# Editing a minibinder against a CHRD domain-containing protein

The target was a CHRD domain-containing protein from Virgisporangium: MSSVRRVLLTFALGTALGAGPAIAAPAMAKPWDDDRDHDRSTSLAAVLSGRGVVDEDRDTNGWGTVSLQVRPDRGQVCFTYFVRGVEDPENINVYVGRRGDPNSDADIVAELRDSGSWGSGCRQVGPRTAWAMVRSPGRYNVQVDGEDGAIRGQLRWNDQDHDW

Starting minibinder: DDIVKKFFRSLPKLIKDAKSPKDAKKAVKQSWSHFKPILKRNGKEDLIDTVEDTLKFILKELLR

Here is the predicted structure of the unmutated complex.
């Protein structure tokens, strides 16, 4: 028994140096797929017009779109907005509020103002708020306030095809 | 963001110089292909999908 054990340890050491375990590629140790899983974002969008405005002066000529990428794990919202026909857009905010709910300053979730009629950036809203936006986008709206009135629209999941 | 603003500032001329809505779409996509790597190199990859989503809306309007 002792001699056989010594011989087996020698063979096992040689085998461990030469062959089987070293060939098993650690491909599953590449973390780039893991980072993608934790950095998932949800695409949201809103189309803005005067028709969506509640209890404020509406801009009957204005139109806009807001595109969001929401990452709940980071508590982050990234955005791009494009606004036409709104004179001097001063405030561009995401509010908690369903269609028909009046907006107030206490309802602001994120200020998207960059400058001018188009812009982009990222904001911190916290994981809880970001998750709520992903789960129930229709409870949130985007409003642009301009000199001649506002435009507004509810957020929705952006299921637009990418054939552009 | 200054890179995105510069890109959007270029769009009216690209659209004006195009001979058709189809050519305008092609020119806008080509310009975006130059700006997208610049965003990546400057650590602004997080904005790329939002810009592309916005371009889809704008280009839909051009084809109307």
């Amino acid at each position: 028994m002792s001699s056989v054990r010594r011989v087996l340890l020698t063979f096992a050491l040689g085998t461990a140096l030469g062959a089987g375990p070293a060939i098993a590629a650690p491909a599953m140790a590449k973390p780039w797929d893991d980072d993608r899983d934790h950095d998932r974002s949800t695409s949201l969008a809103a189309v803005l017009s005067g028709r969506g405005v509640v209890d404020e002066d509406r801009d009957t000529n204005g139109w806009g779109t807001v595109s969001l990428q929401v990452r709940p794990d980071r508590g982050q919202v990234c955005f791009t907005y494009f606004v036409r026909g709104v004179e001097d857009p001063e405030n561009i905010n995401v509010y908690v509020g369903r269609r028909g709910d009046p907006n107030s300053d206490a309802d602001i979730v994120a200020e998207l103002r960059d400058s001018g009629s188009w812009g982009s950036g990222c904001r911190q809203v916290g994981p809880r708020t970001a998750w709520a936006m992903v789960r129930s986008p229709g409870r949130y709206n985007v409003q642009v306030d301009g000199e001649d009135g506002a435009i507004r629209g509810q957020l929705r999941w952006n299921d637009q095809d990418h054939d552009w | 963001d200054d890179i995105v603003k510069k890109f959007f500032r270029s769009l009216p001329k690209l659209i004006k110089d195009a001979k058709s809505p189809k050519d305008a779409k092609k020119a806008v996509k080509q310009s975006w292909s130059h700006f997208k790597p610049i965003l990546k190199r400057n650590g602004k990859e997080d904005l790329i999908d939002t810009v592309e989503d916005t371009l889809k809306f704008i280009l839909k309007e051009l084809l109307r």

All structures were computer models, and every effect on binding was predicted from them rather than measured.

## The third helix and its surroundings

Trial 1 made the binder edits Lys25Arg/Phe57Glu. Lys25, in helix 2, had rested against target Trp164, and Phe57, in helix 3, against target Thr65. Carrying both edits, the binder was predicted to attach more firmly, and it became the working design. Arg25 only grazed Trp164, while Glu57 kept the Thr65 contact and formed a salt bridge with target Arg156. That charge pairing may have helped, but neither edit was tested alone.

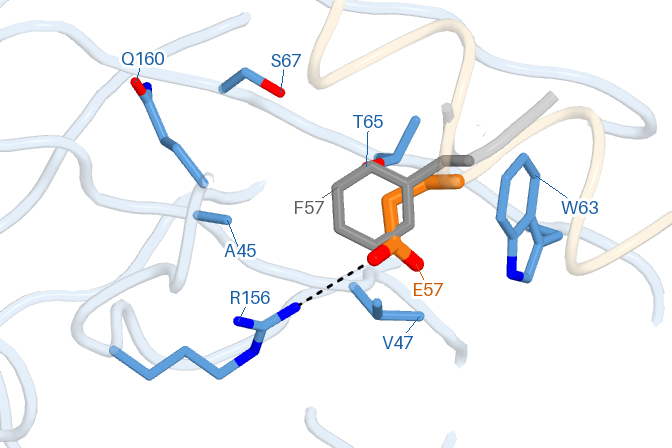
Phe57Glu near target Thr65 and Arg156, with the old side chain gray, the new one orange and target residues blue. In every panel, a dashed line is a polar contact in that particular model; a bond that most other predictions lack is treated as absent in the text.

Trial 2 tested Leu47Phe in helix 3, where leucine lay against target Ser120 and Gly121. The variant probably bound worse, by the model's estimate, and was dropped. Phenylalanine also reached target Cys122, but binder Thr50 lost contact with target Cys78, suggesting that the ring disturbed neighboring packing.

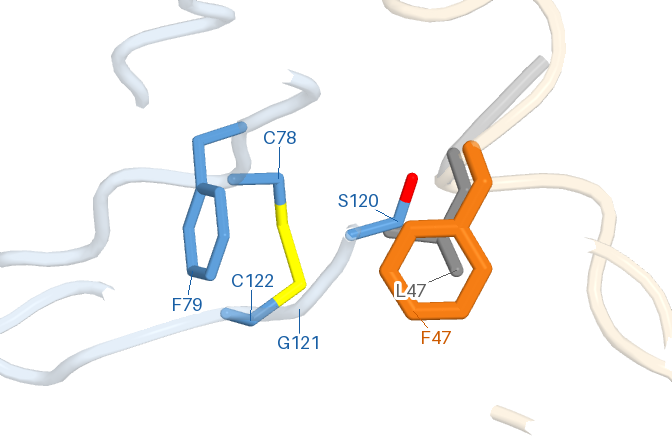
Leu47Phe beside target Ser120, Gly121 and Cys122.

Trial 3 combined Ile15Val/Glu61Arg. Ile15, in helix 1, had no lasting target contact, and Glu61, in helix 3, touched target Trp63. In the calculations, the pair appeared to compromise binding and was discarded. Arg61 still touched Trp63 and Val15 stayed off the interface, so the contacts left the result unexplained.

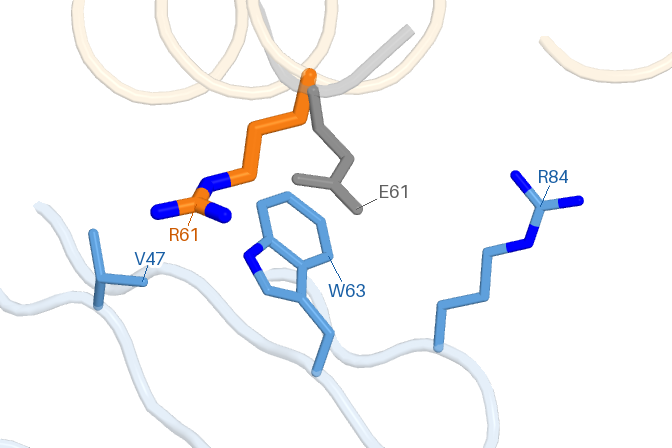
Glu61Arg near target Val47, Trp63 and Arg84.

Trial 4 introduced Thr54His in the middle of helix 3, where threonine hydrogen-bonded to target Ser67 and the backbone of target Thr80. In this model, the edit appeared to leave the binder far worse at binding, so Thr54 stayed. The variant could not be placed reliably on the target. Perhaps histidine's ring was too large for a site that suited a small hydroxyl-bearing side chain.

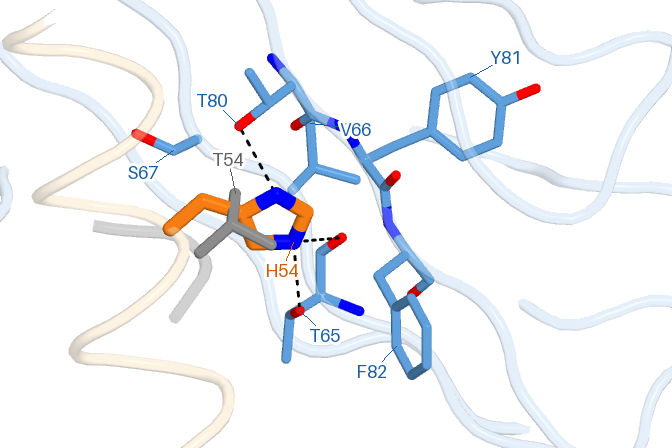
Thr54His among target Ser67, Thr80 and Phe82.

Trial 5 paired Asp1His/Glu61Val. The binder's terminal Asp1 had brushed target Ser120, while Glu61 lay against target Trp63. Predicted binding strength seemed far lower than for the working design, which was retained. His1 made no persistent contact, and Val61 still met Trp63. Losing either acidic group could have mattered, but the contacts hardly explained so large a drop.

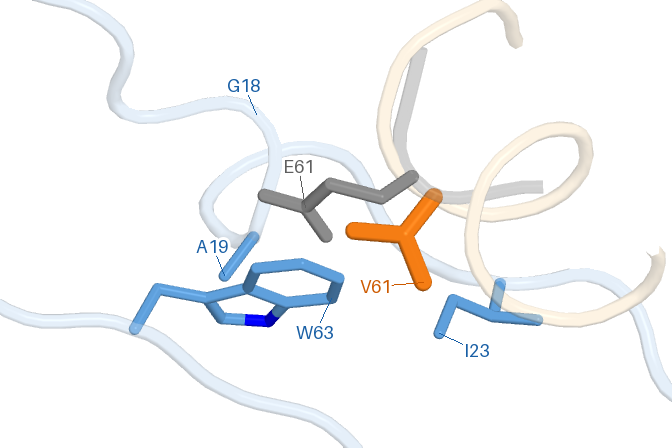
Glu61Val near target Ile23 and Trp63, with the old binder laid onto the new pose.

Trial 6 made Asp53Asn/Glu61Arg in helix 3. Asp53 had hydrogen-bonded to target Ser43, Asn158 and Gln160, and Glu61 touched target Trp63. With these edits, the binder was expected to hold on more firmly, and both were carried forward. Asn53 kept only the Ser43 bond, and Arg61 stayed against Trp63, so fewer hydrogen bonds did not mean a poorer design. Glu61Arg had also been in the losing pair of trial 3, hinting that its partner mattered, though no edit was isolated.

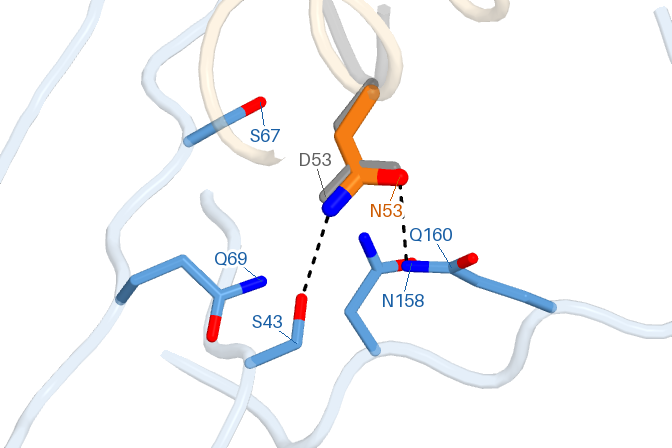
Asp53Asn near target Ser43, Asn158 and Gln160.

## The target's strands around Thr80 and Arg71

Trial 7 tested Arg9Phe/Thr50Tyr. Arg9, in helix 1, skimmed target Trp118. Thr50, in helix 3, nestled against target Ser67 to Gln69 and Cys78 to Thr80, hydrogen-bonding to Thr80. The modelled variant probably bound far worse and was set aside. No dependable binding arrangement emerged. Tyrosine may have overfilled the threonine's site, but either edit could have been responsible.

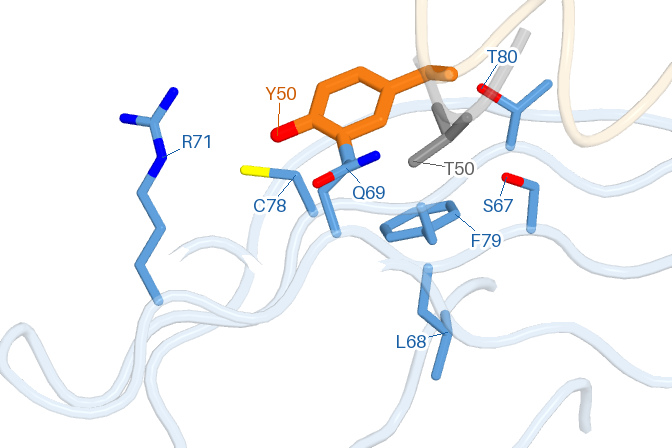
Thr50Tyr among target Ser67, Gln69, Cys78 and Thr80.

Trial 8 combined Thr54Tyr/Leu55Ile, at neighboring positions where Thr54 met target Ser67 and Thr80 and Leu55 met target Trp164. According to the predictions, the pair severely compromised binding, and it was not kept. The binder's placement became uncertain. As with histidine, a ring at position 54 plausibly crowded the strands, although Ile55 may have contributed.

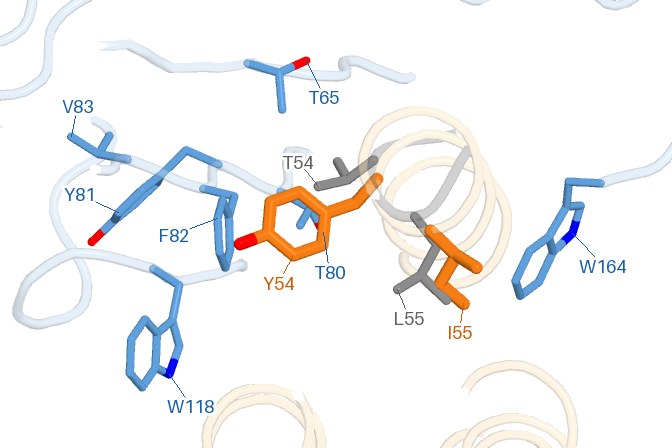
Thr54Tyr/Leu55Ile near target Thr80, Phe82 and Trp164, with the variant laid onto the earlier design's pose.

Trial 9 introduced Asp46Trp early in helix 3, where aspartate formed salt bridges with target Arg71 and Arg74. In the model, this appeared to leave the binder worse at binding, so Asp46 remained. Tryptophan leaned on target Cys78 instead, and that nonpolar contact apparently could not replace the charge pairing.

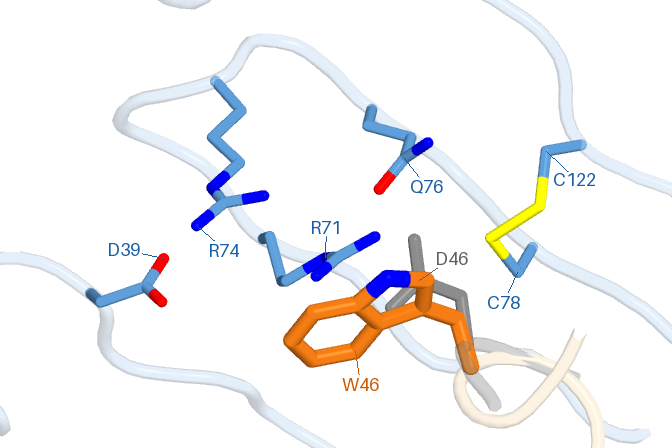
Asp46Trp near target Arg71, Arg74 and Cys78.

Trial 10 made Thr50Gln, replacing the binder threonine that sat across the strands and hydrogen-bonded to target Thr80. Computed binding strength seemed far below that of the working design, and the edit was rejected. The model found no trustworthy placement. Glutamine can also form hydrogen bonds, so the site likely needed threonine's compact shape as well as its polarity.

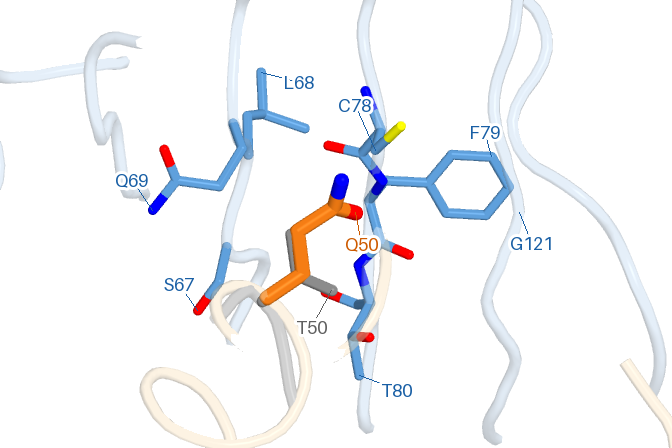
Thr50Gln near target Ser67, Gln69 and Thr80, with the variant laid onto the earlier design's pose.

Trial 11 paired Leu47Met/Glu57Ile. Binder Leu47 had touched target Ser120 and Gly121, and Glu57 target Val47 and Thr65. Carrying the pair, the binder was predicted to attach far less firmly, and neither edit was kept. Met47 preserved leucine's contacts and Ile57 retained only Thr65, while binder Asp1 lost its backbone hydrogen bond to Ser120. Together with trial 1, this suggested a polar preference at position 57, without ruling out harm from methionine.

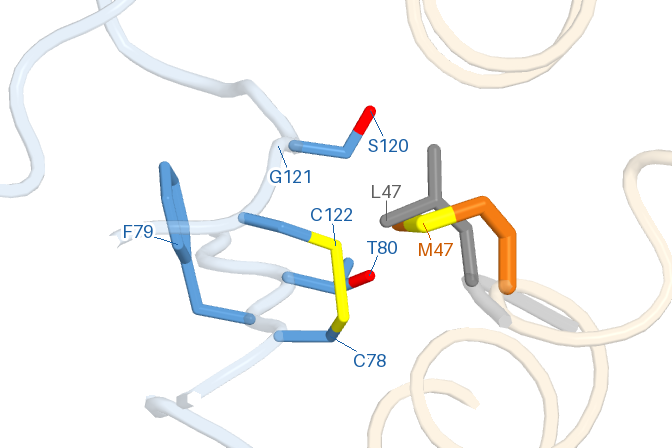
Leu47Met beside target Cys78, Ser120 and Gly121.

## The target's aromatic residues: Trp118, Trp63 and Phe82

Trial 12 tested Arg9Phe alone, where arginine lightly touched target Trp118. Judging by the model, the variant probably bound far worse, so Arg9 stayed. Phe9 settled against Trp118, but binder Phe8 lost target Phe82, and binder Asp1 and Leu47 lost contacts with target Ser120. The new aromatic contact may have pulled the binder out of position.

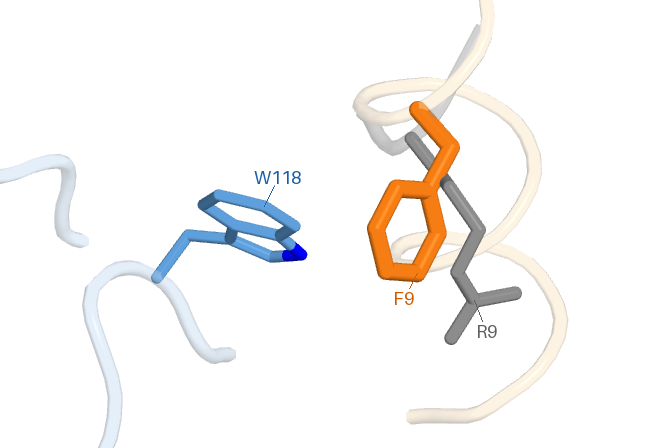
Arg9Phe beside target Trp118.

Trial 13 made Arg61Phe, where arginine lay against target Trp63. In the calculations, the edit appeared to weaken binding and was dropped. Phenylalanine touched the same tryptophan, so the contacts offered no explanation. A long, charged side chain may be better suited to this end of the helix.

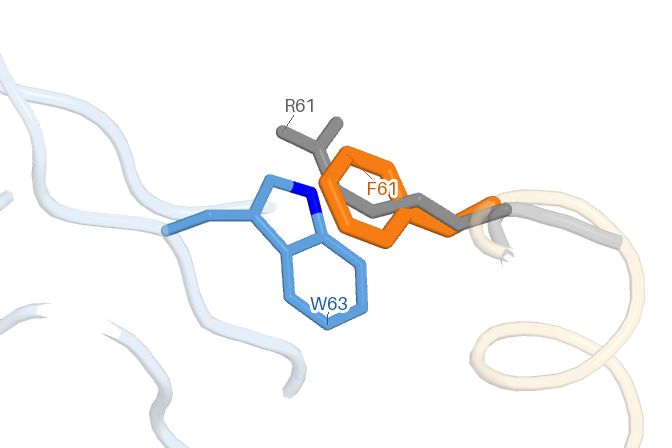
Arg61Phe beside target Trp63.

Trial 14 introduced Ile58Val in helix 3, where isoleucine rested on target Phe82. In this model, the edit appeared to leave the binder better at binding, and it joined the working design. Valine kept the same contact. Being a carbon smaller, it may have fitted more easily, though the contacts showed no cause.

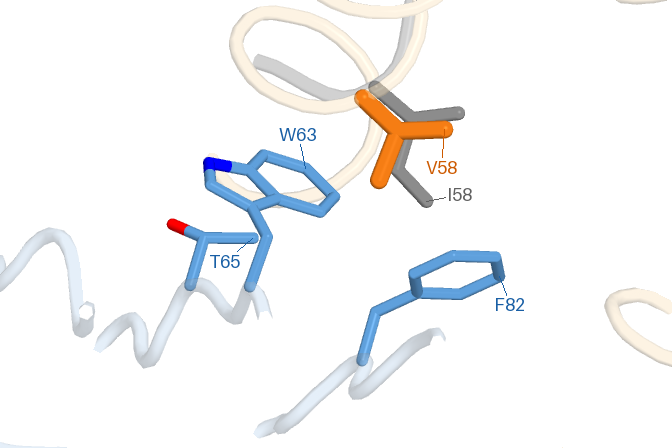
Ile58Val near target Trp63, Thr65 and Phe82.

Trial 15 combined Pro12Leu/Val51Thr. Pro12, in helix 1, had no stable target contact, and Val51, in helix 3, just reached target Thr80. Predicted binding strength seemed higher than for the working design, and both edits were adopted. Leu12 lay against target Phe82 and Trp118, while Thr51 packed against Thr80 and hydrogen-bonded to it. Covering aromatic surface and adding a hydroxyl without extra bulk were both plausible gains, but their shares could not be separated.

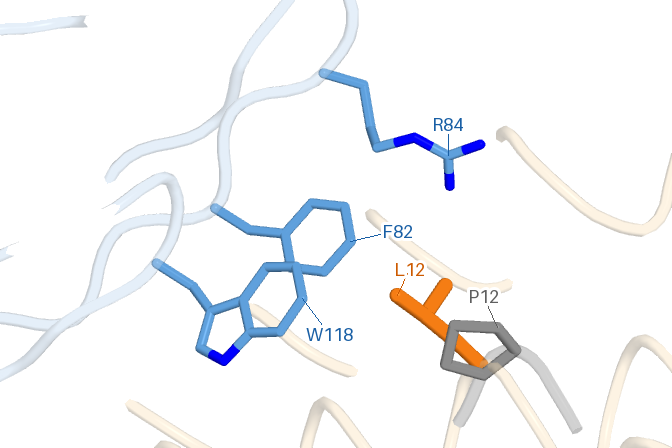
Pro12Leu near target Phe82 and Trp118, with the old binder laid onto the new pose.

## The target's Trp164 and Gln69

Trial 16 tested Lys16Asp/Trp32Leu. Lys16, in helix 1, lacked a regular target partner, while Trp32, in helix 2, met the target's terminal Trp164. With this pair, the binder was expected to attach far less firmly, and the working design stood. Leu32 still touched Trp164 and Asp16 found no partner, but binder Asp1 and Lys5 lost hydrogen bonds to target Asp114 and Ser115. Either the lost ring or the reversed charge might have shifted the helices.

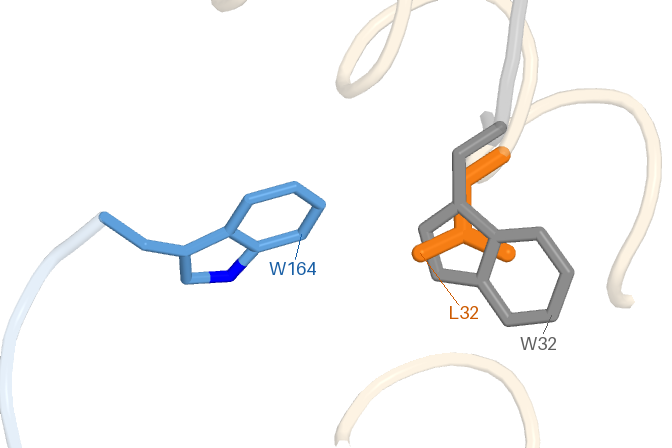
Trp32Leu beside target Trp164.

Trial 17 made Asp23Glu/Asp49Glu. Asp23, in helix 2, had no sustained target contact, and Asp49, in helix 3, touched target Gln69. The modelled variant probably bound about equally well and was not adopted. Glu49 still met Gln69 and Glu23 gained no contact, so both sites apparently tolerated extra length with the charge preserved.

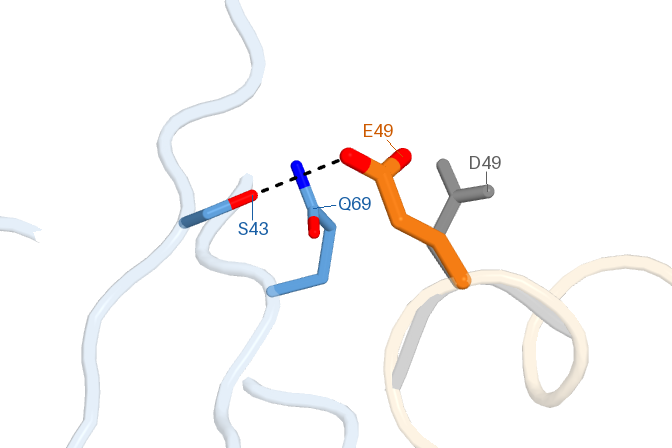
Asp49Glu near target Ser43 and Gln69.

## The whole interface

The best design carried Pro12Leu/Lys25Arg/Val51Thr/Asp53Asn/Phe57Glu/Ile58Val/Glu61Arg and was predicted to bind far better than the start.

Final sequence: DDIVKKFFRSLLKLIKDAKSPKDARKAVKQSWSHFKPILKRNGKEDLIDTTENTLKEVLKRLLR

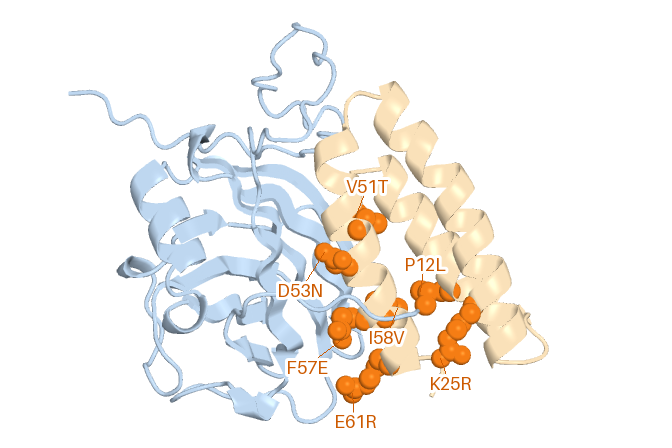
The final complex, with the target pale blue, the binder pale orange and side chains that differ from the start as orange spheres.

The predictions favored a binder whose helix 3 lay against the target's strands, with compact threonines at positions 50, 51 and 54 hydrogen-bonding around target Ser67 and Thr80. Nonpolar side chains flanked this center: binder Phe8, Leu12 and Val58 on the target's Phe82 and Trp118 patch, Leu47 on target Ser120 and Gly121, and Trp32, Leu55 and Leu59 around target Trp164. Farther out, the predictions preferred an acid at binder position 46, facing target Arg71, and arginine over phenylalanine at 9 and 61. Binder Asn53 and Glu57, like Leu12 and Thr51, were supported only by paired edits.

The clearest thing to avoid was extra bulk at binder positions 50 and 54. New aromatic rings at 9, 46, 47 and 61 also lowered predicted binding, even where the ring made a fresh contact.